# Designing a nanobody against a STAS/SEC14 protein

The target is a STAS/SEC14 domain-containing protein from Methanofollis.

Target sequence: MIEKLDQSEGKVVGYRVSGRLTAADYDRIFADAGGVIGEYGAIRMLCDMEEFQGVELAALWEDFEFGIKYGRSVERLAIVGDAAWEKWIARLAVPLYAHEGRYFPESERDAAWVWLREGTG

Starting nanobody, numbered sequentially like the target rather than by an antibody scheme: EVQLLESGGGLVQPGGSLRLSCAASGRGFSVAAMGWFRQAPGKGREFVATINWSDGTTYYGDSVKGRFTISRDNSKNTAYLQMNSLRAEDTAVYYCAARILLRDSRGRLEFPQYWGQGTQVTVSS

Predicted complex (target, then binder):
Amino acid sequence: MIEKLDQSEGKVVGYRVSGRLTAADYDRIFADAGGVIGEYGAIRMLCDMEEFQGVELAALWEDFEFGIKYGRSVERLAIVGDAAWEKWIARLAVPLYAHEGRYFPESERDAAWVWLREGTG
Amino acid sequence: EVQLLESGGGLVQPGGSLRLSCAASGRGFSVAAMGWFRQAPGKGREFVATINWSDGTTYYGDSVKGRFTISRDNSKNTAYLQMNSLRAEDTAVYYCAARILLRDSRGRLEFPQYWGQGTQVTVSS
Repeated sequence: MIEKLDQSEGKVVGYRVSGRLTAADYDRIFADAGGVIGEYGAIRMLCDMEEFQGVELAALWEDFEFGIKYGRSVERLAIVGDAAWEKWIARLAVPLYAHEGRYFPESERDAAWVWLREGTG
Repeated sequence: EVQLLESGGGLVQPGGSLRLSCAASGRGFSVAAMGWFRQAPGKGREFVATINWSDGTTYYGDSVKGRFTISRDNSKNTAYLQMNSLRAEDTAVYYCAARILLRDSRGRLEFPQYWGQGTQVTVSS
């Protein structure tokens, strides 16, 4: 399940990932991110992984395709989650994806938004 | 500072083989993944292959499946791309890419992407 966060504005967008991430979930992010990139020329993304429970194998392939198509347009990626998800970062951090990436613990979610908005005002 | 050192390109006949190497060097980092992209004249950058550093899982572009093999040597922070059964359409500049894991002064995990300078591969008789 993917939910767009209310803090999203301009090229800075956030998504909450809950449960098992599916290929259909990536299709929705793909469409939304493509629209943002079309309008602003780039995107900065926050992914809230607090309720993340895993990834379908098909969804991993969608992540590669997204990275191939849009990776140079993803300026920053912030991942918000607990300490356990760090072992998943190699599966999500495809070389094609996002120019810069950072991890933020849940207690530092506000800092993630600040970092994503640097230089956009 | 992390740097990617590429090698292994050159001129080869159709049906021939080449092996590309990409080594990550520097201090205070670990590798999360490495891979290759290629760019032929007048075309966009095309995904070739990637390898996940922790579990060794590999992924390949459709145009190279069955002919190219990506591998890693963790002790050298080096990935290798074995290119077999080369064809004229494989002619391109091949770029190594790496997803690197770093920690900032506060211990926060960062995962920047680094690119090599590119290696020319030419398949011609």

All structures and effects described here are computed, not measured, and may not reflect real binding.

## R103H

The binder's R103, in CDR3, forms a salt bridge with target E86. Is R103H positive, negative or null for affinity?

Null, most likely, so the starting design remains the current lead. Histidine only grazes E86, suggesting that this salt bridge contributes little.

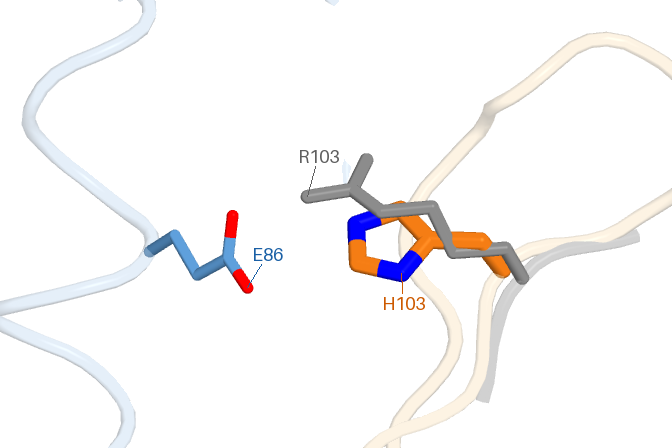
R103H beside target E86, with the old side chain gray, the new one orange and target residues blue. Dashes in these pictures mark polar contacts in a single prediction; the text follows the consensus of the predictions, so the two can differ.

## A32Y/R99V/E110T/F111S

The binder's A32, in CDR1, touches target A90. In CDR3, R99 hydrogen-bonds to target A98's backbone, E110 pairs with target R102, and F111 nestles among target L77, I79, I89, G101 and R102. Which way does A32Y/R99V/E110T/F111S shift affinity?

Sharply downward, by prediction. No reliable complex emerges. Serine probably cannot fill F111's hydrophobic site, though any of these swaps may contribute.

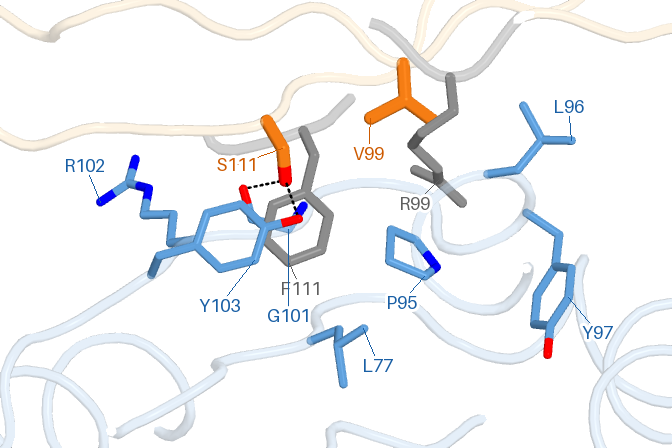
F111S and R99V, with target L77, P95–Y97 and G101–Y103.

## A33N

The binder's A33, in CDR1, rests against target P95. Does A33N strengthen or weaken the complex?

It is predicted to strengthen it, and this design becomes the current lead. Asparagine only brushes target P95 and L96, so the contacts leave the gain unexplained.

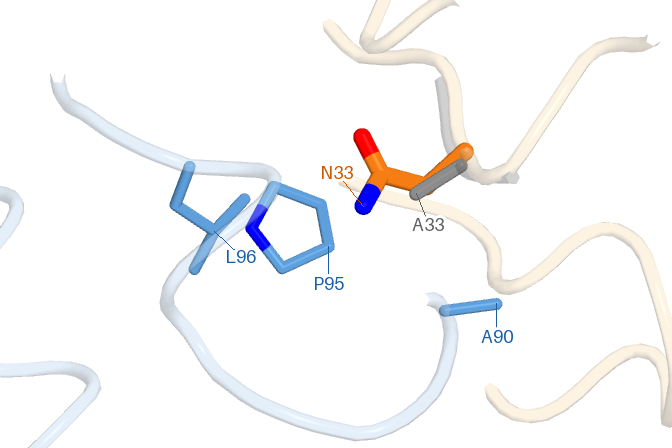
A33N near target A90, P95 and L96.

## N52Q

In the current lead, CDR2's N52 lightly touches target R91. How does N52Q compare in affinity?

It is expected to fall short of the current lead. Glutamine offers the same amide on a longer arm and keeps the same faint contact, giving no clear reason for the decline.

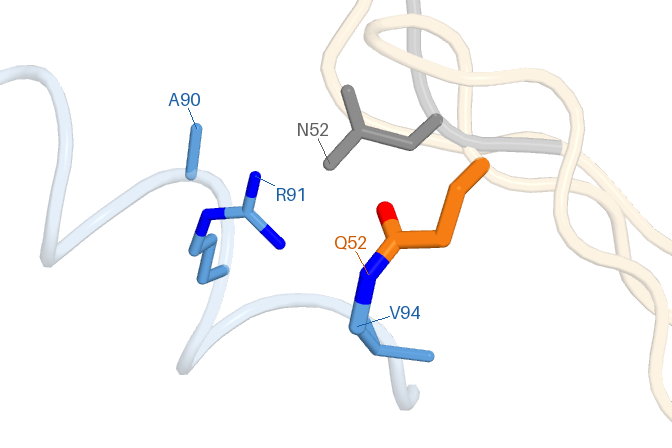
N52Q near target A90, R91 and V94.

## N33A/R99Y/R108Y/L109W

The binder's N33 brushes target P95 and L96, while R99 touches target V94 and hydrogen-bonds to the backbone of P95, Y97 and A98. In CDR3, R108 meets target P105 and pairs with E108, and L109 lies against target E86, I89 and Y103. Is N33A/R99Y/R108Y/L109W positive, negative or null for affinity?

Strongly negative, most likely. The binder finds no dependable placement. Aromatic rings may crowd the interface while removing arginine's polar bonds, but no swap can be singled out.

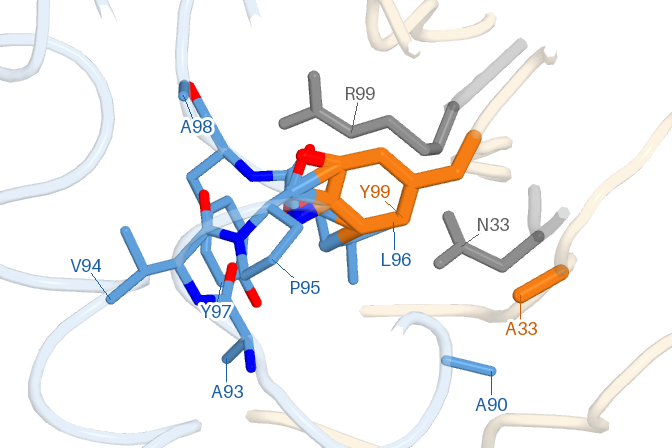
R99Y and N33A, with target A90 and A93–A98.

## T50H

The binder's T50, in CDR2, sits against target L96. In which direction does T50H move affinity?

Downward; affinity likely drops, and the current lead stays. Histidine touches target F64 instead. The binder's R99 trades its bond to target P95's backbone for one to L96's, and R108 approaches the like-charged target R102. The larger ring may nudge the binder into a less favorable fit here.

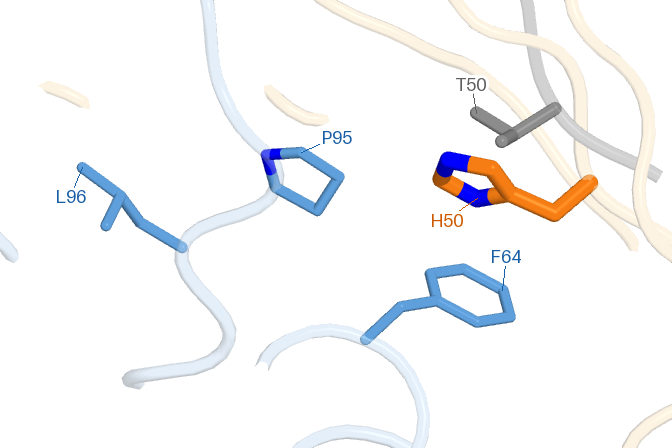
T50H among target F64, P95 and L96.

## N33A/D55T/R99I/L109W

The binder's D55, in CDR2, has no persistent partner in the current lead. N33 grazes target P95 and L96, R99 bonds to the nearby target backbone, and L109 contacts target E86, I89 and Y103. Does N33A/D55T/R99I/L109W strengthen or weaken the complex?

It weakens it greatly in the prediction, leaving no credible binding arrangement. Isoleucine cannot donate R99's side-chain hydrogen bonds, and tryptophan may be too bulky, although neither is tested alone.

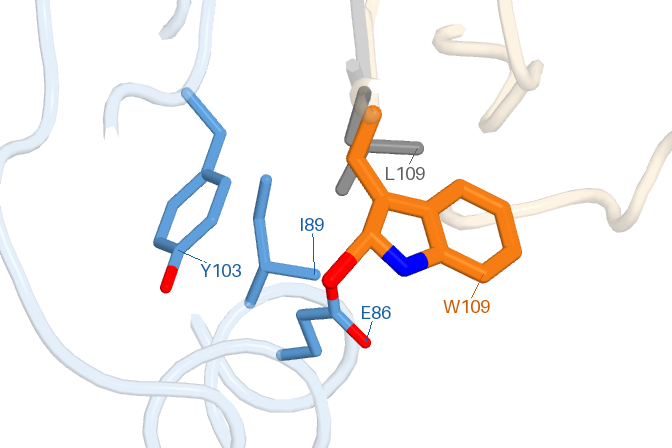
L109W beside target E86, I89 and Y103.

## N33F/Y59M/R106P/F111V

The binder's N33 skims target P95 and L96, CDR2's Y59 leans on target F64, and CDR3's R106 pairs with target E108. F111 occupies the site around target L77, I79, I89 and V94. How does N33F/Y59M/R106P/F111V compare with the current lead?

Its predicted affinity falls far short, and its position on the target is uncertain. Valine may underfill the phenylalanine site, and proline could distort CDR3; their effects cannot be separated from the other swaps.

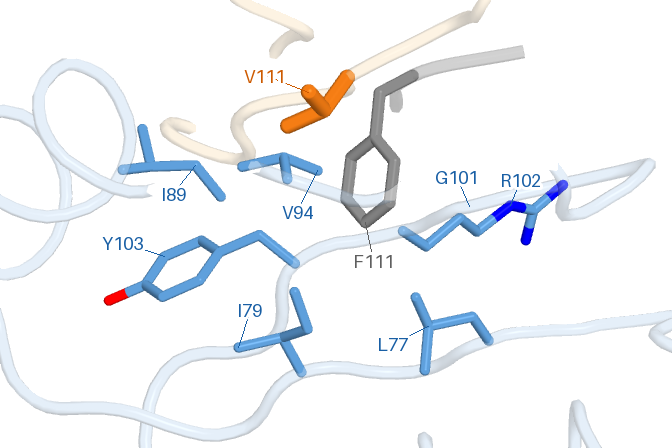
F111V among target L77, I79, I89, V94 and G101–Y103.

## N33G/D55S/R99I/L109W

Again, the binder's N33 grazes target P95 and L96, D55 lacks a steady partner, R99 bonds to target backbone, and L109 meets target E86, I89 and Y103. Would you rate N33G/D55S/R99I/L109W positive, negative or null for affinity?

Very negative, most likely, with no trustworthy complex. Different small residues at 33 and 55 bring no rescue, casting suspicion on the shared R99I/L109W or the loss of N33.

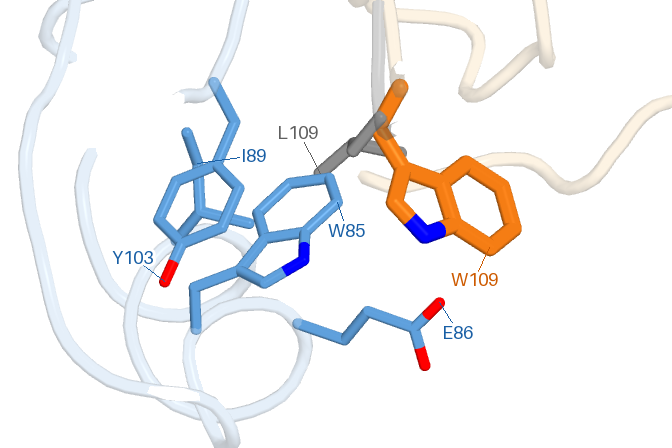
L109W with target W85, E86, I89 and Y103.

## A32G/L101Q/R106N/L109E

The binder's A32 has no lasting contact in the current lead, and CDR3's L101 just reaches target I89. R106 pairs with target E108, and L109 lies against target E86, I89 and Y103. Which way does A32G/L101Q/R106N/L109E shift affinity?

Steeply downward, by prediction, without a well-defined complex. One plausible cause is that glutamate at 109 replaces hydrophobic packing with a negative charge beside target E86.

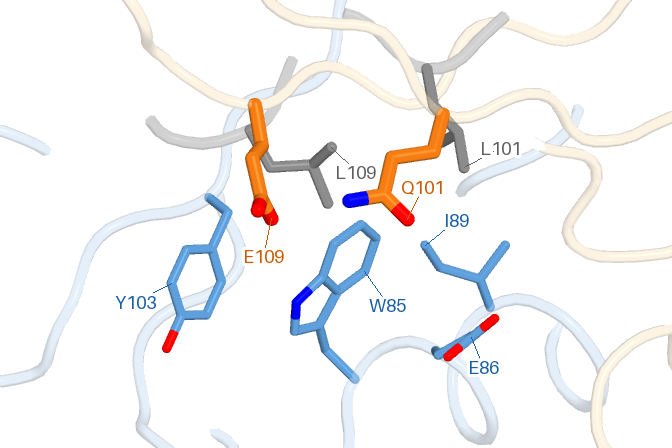
L109E and L101Q near target W85, E86, I89 and Y103.

## R99I/R103K/R106S/R108Y

The binder's R99 bonds to target backbone, R103 pairs with target E86, and R106 and R108 both pair with target E108. Does R99I/R103K/R106S/R108Y strengthen or weaken the complex?

It is expected to weaken it severely, and the binder's placement is unresolved. L109 is intact here, so losing R99's hydrogen bonds and the charges facing target E108 may be enough.

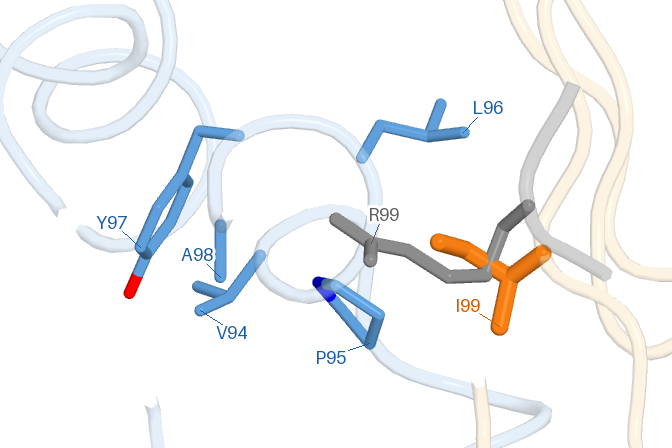
R99I beside target V94–A98.

## N33A/R99Y/L109W/Q113E

The binder's Q113, in CDR3, makes a backbone-to-backbone hydrogen bond with target H99. N33 and R99 meet the target loop around P95, and L109 touches target E86, I89 and Y103. How does N33A/R99Y/L109W/Q113E compare in affinity?

It is predicted to trail the current lead badly, with no convincing complex. Glutamate could in principle keep the backbone bond, so the recurring N33A/R99Y/L109W is the likelier, though unproven, cause.

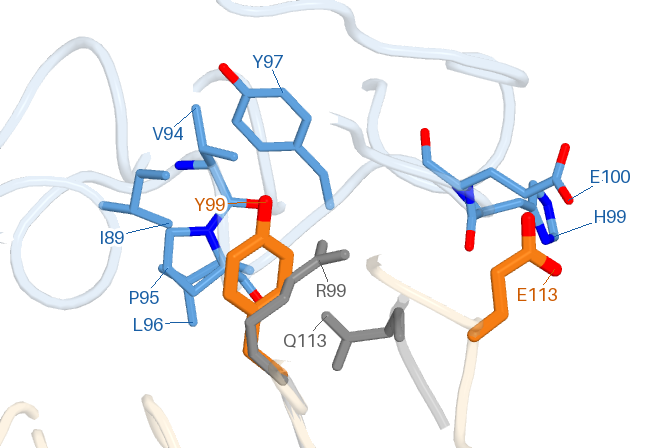
R99Y and Q113E laid onto the earlier design's pose, with target I89, V94–Y97, H99 and E100.

## D55F/R99K/R103I/R106D

The binder's D55 has no regular contact, R99 bonds to target backbone, and R103 and R106 pair with target E86 and E108, respectively. Is D55F/R99K/R103I/R106D positive, negative or null for affinity?

Markedly negative, most likely, and no reliable fit appears. Lysine preserves the charge at 99, whereas aspartate at 106 may repel target E108. The individual contributions remain unknown.

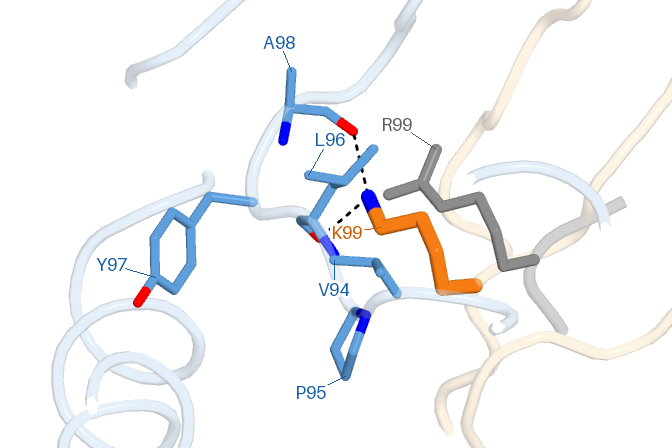
R99K beside target V94–A98.

## P112D

The binder's P112, in CDR3, makes glancing contact with target H99. In which direction does P112D move affinity?

Far downward, by prediction; the model cannot settle on a complex. So slight a contact hardly explains this. In the current lead, proline's rigidity may help position the neighboring F111.

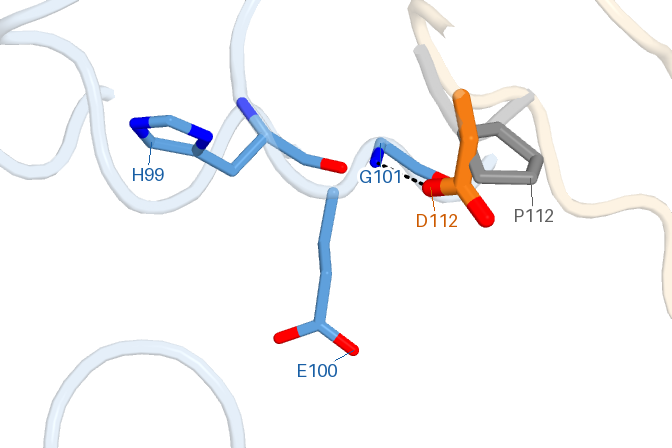
P112D near target H99, E100 and G101.

## T50H/S54E/R99K/P112D

The binder's T50 touches target L96, CDR2's S54 has no steady partner, R99 bonds to the backbone of target P95, Y97 and A98, and P112 grazes target H99. Does T50H/S54E/R99K/P112D strengthen or weaken the complex?

It is predicted to strengthen it greatly, and this design becomes the current lead. H50 contacts target F64 and P95 and hydrogen-bonds to Y97. E54 forms a salt bridge with target R91, and K99 bonds to the backbone of target L96 and A98. D112 pairs with target R102 and bonds to G101's backbone, despite lying against the like-charged E100. The binder's N33 also gains a bond to target A93's backbone, while F37 and Q113 now touch target Y97.

T50H and P112D each fare worse alone, and R99K appears in an unsuccessful combination. The swaps therefore seem to depend on one another, perhaps by settling into a slightly different fit. S54E is never tested alone, so it cannot take sole credit.

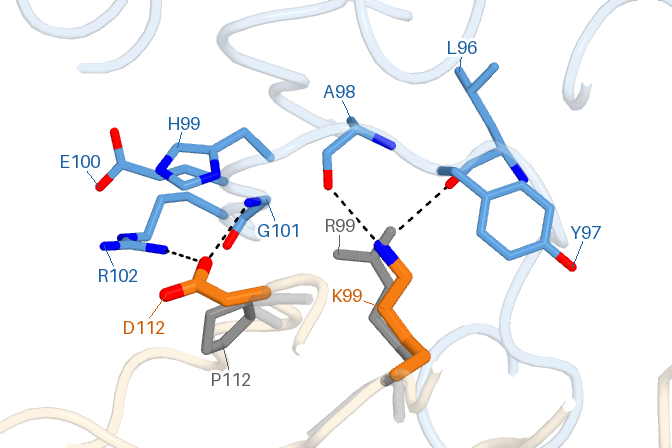
R99K and P112D along target L96–R102.

## The resulting design

The best design overall carries A33N/T50H/S54E/R99K/P112D. Its predicted binding is far better than the starting nanobody's, with moderate confidence in the modelled interface.

Final sequence: EVQLLESGGGLVQPGGSLRLSCAASGRGFSVANMGWFRQAPGKGREFVAHINWEDGTTYYGDSVKGRFTISRDNSKNTAYLQMNSLRAEDTAVYYCAAKILLRDSRGRLEFDQYWGQGTQVTVSS

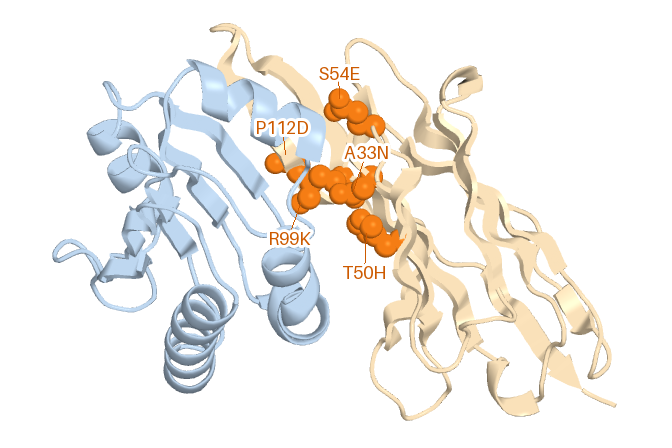
The final complex, with the target pale blue, the binder pale orange and side chains that differ from the start as orange spheres.

## What this target wants from a binder

The predictions favor a CDR3 that runs along the target's G101–Y103 strand, making backbone hydrogen bonds from binder positions 109 and 111. Leucine at 109 and phenylalanine at 111 cover the hydrophobic surface around target I89 and L77. Every design replacing either fares far worse, though always with other swaps present.

The target's A93–A98 loop appears to want hydrogen-bonding partners: asparagine at binder position 33, arginine or lysine at 99 and, in the final combination, histidine at 50. The framework's F37, F47 and W115 add aromatic packing against target F64, I68 and Y97.

Around this core, the models favor complementary charges, with binder R106 and R108 facing target E108, E110 and D112 facing target R102, and E54 facing target R91. The salt bridge from binder R103 seems dispensable.

The predictions argue against glutamine at binder position 52 and against either T50H or P112D alone. More tentatively, they disfavor hydrophobic or aromatic residues at 99, tryptophan or glutamate at 109, and small side chains at 111.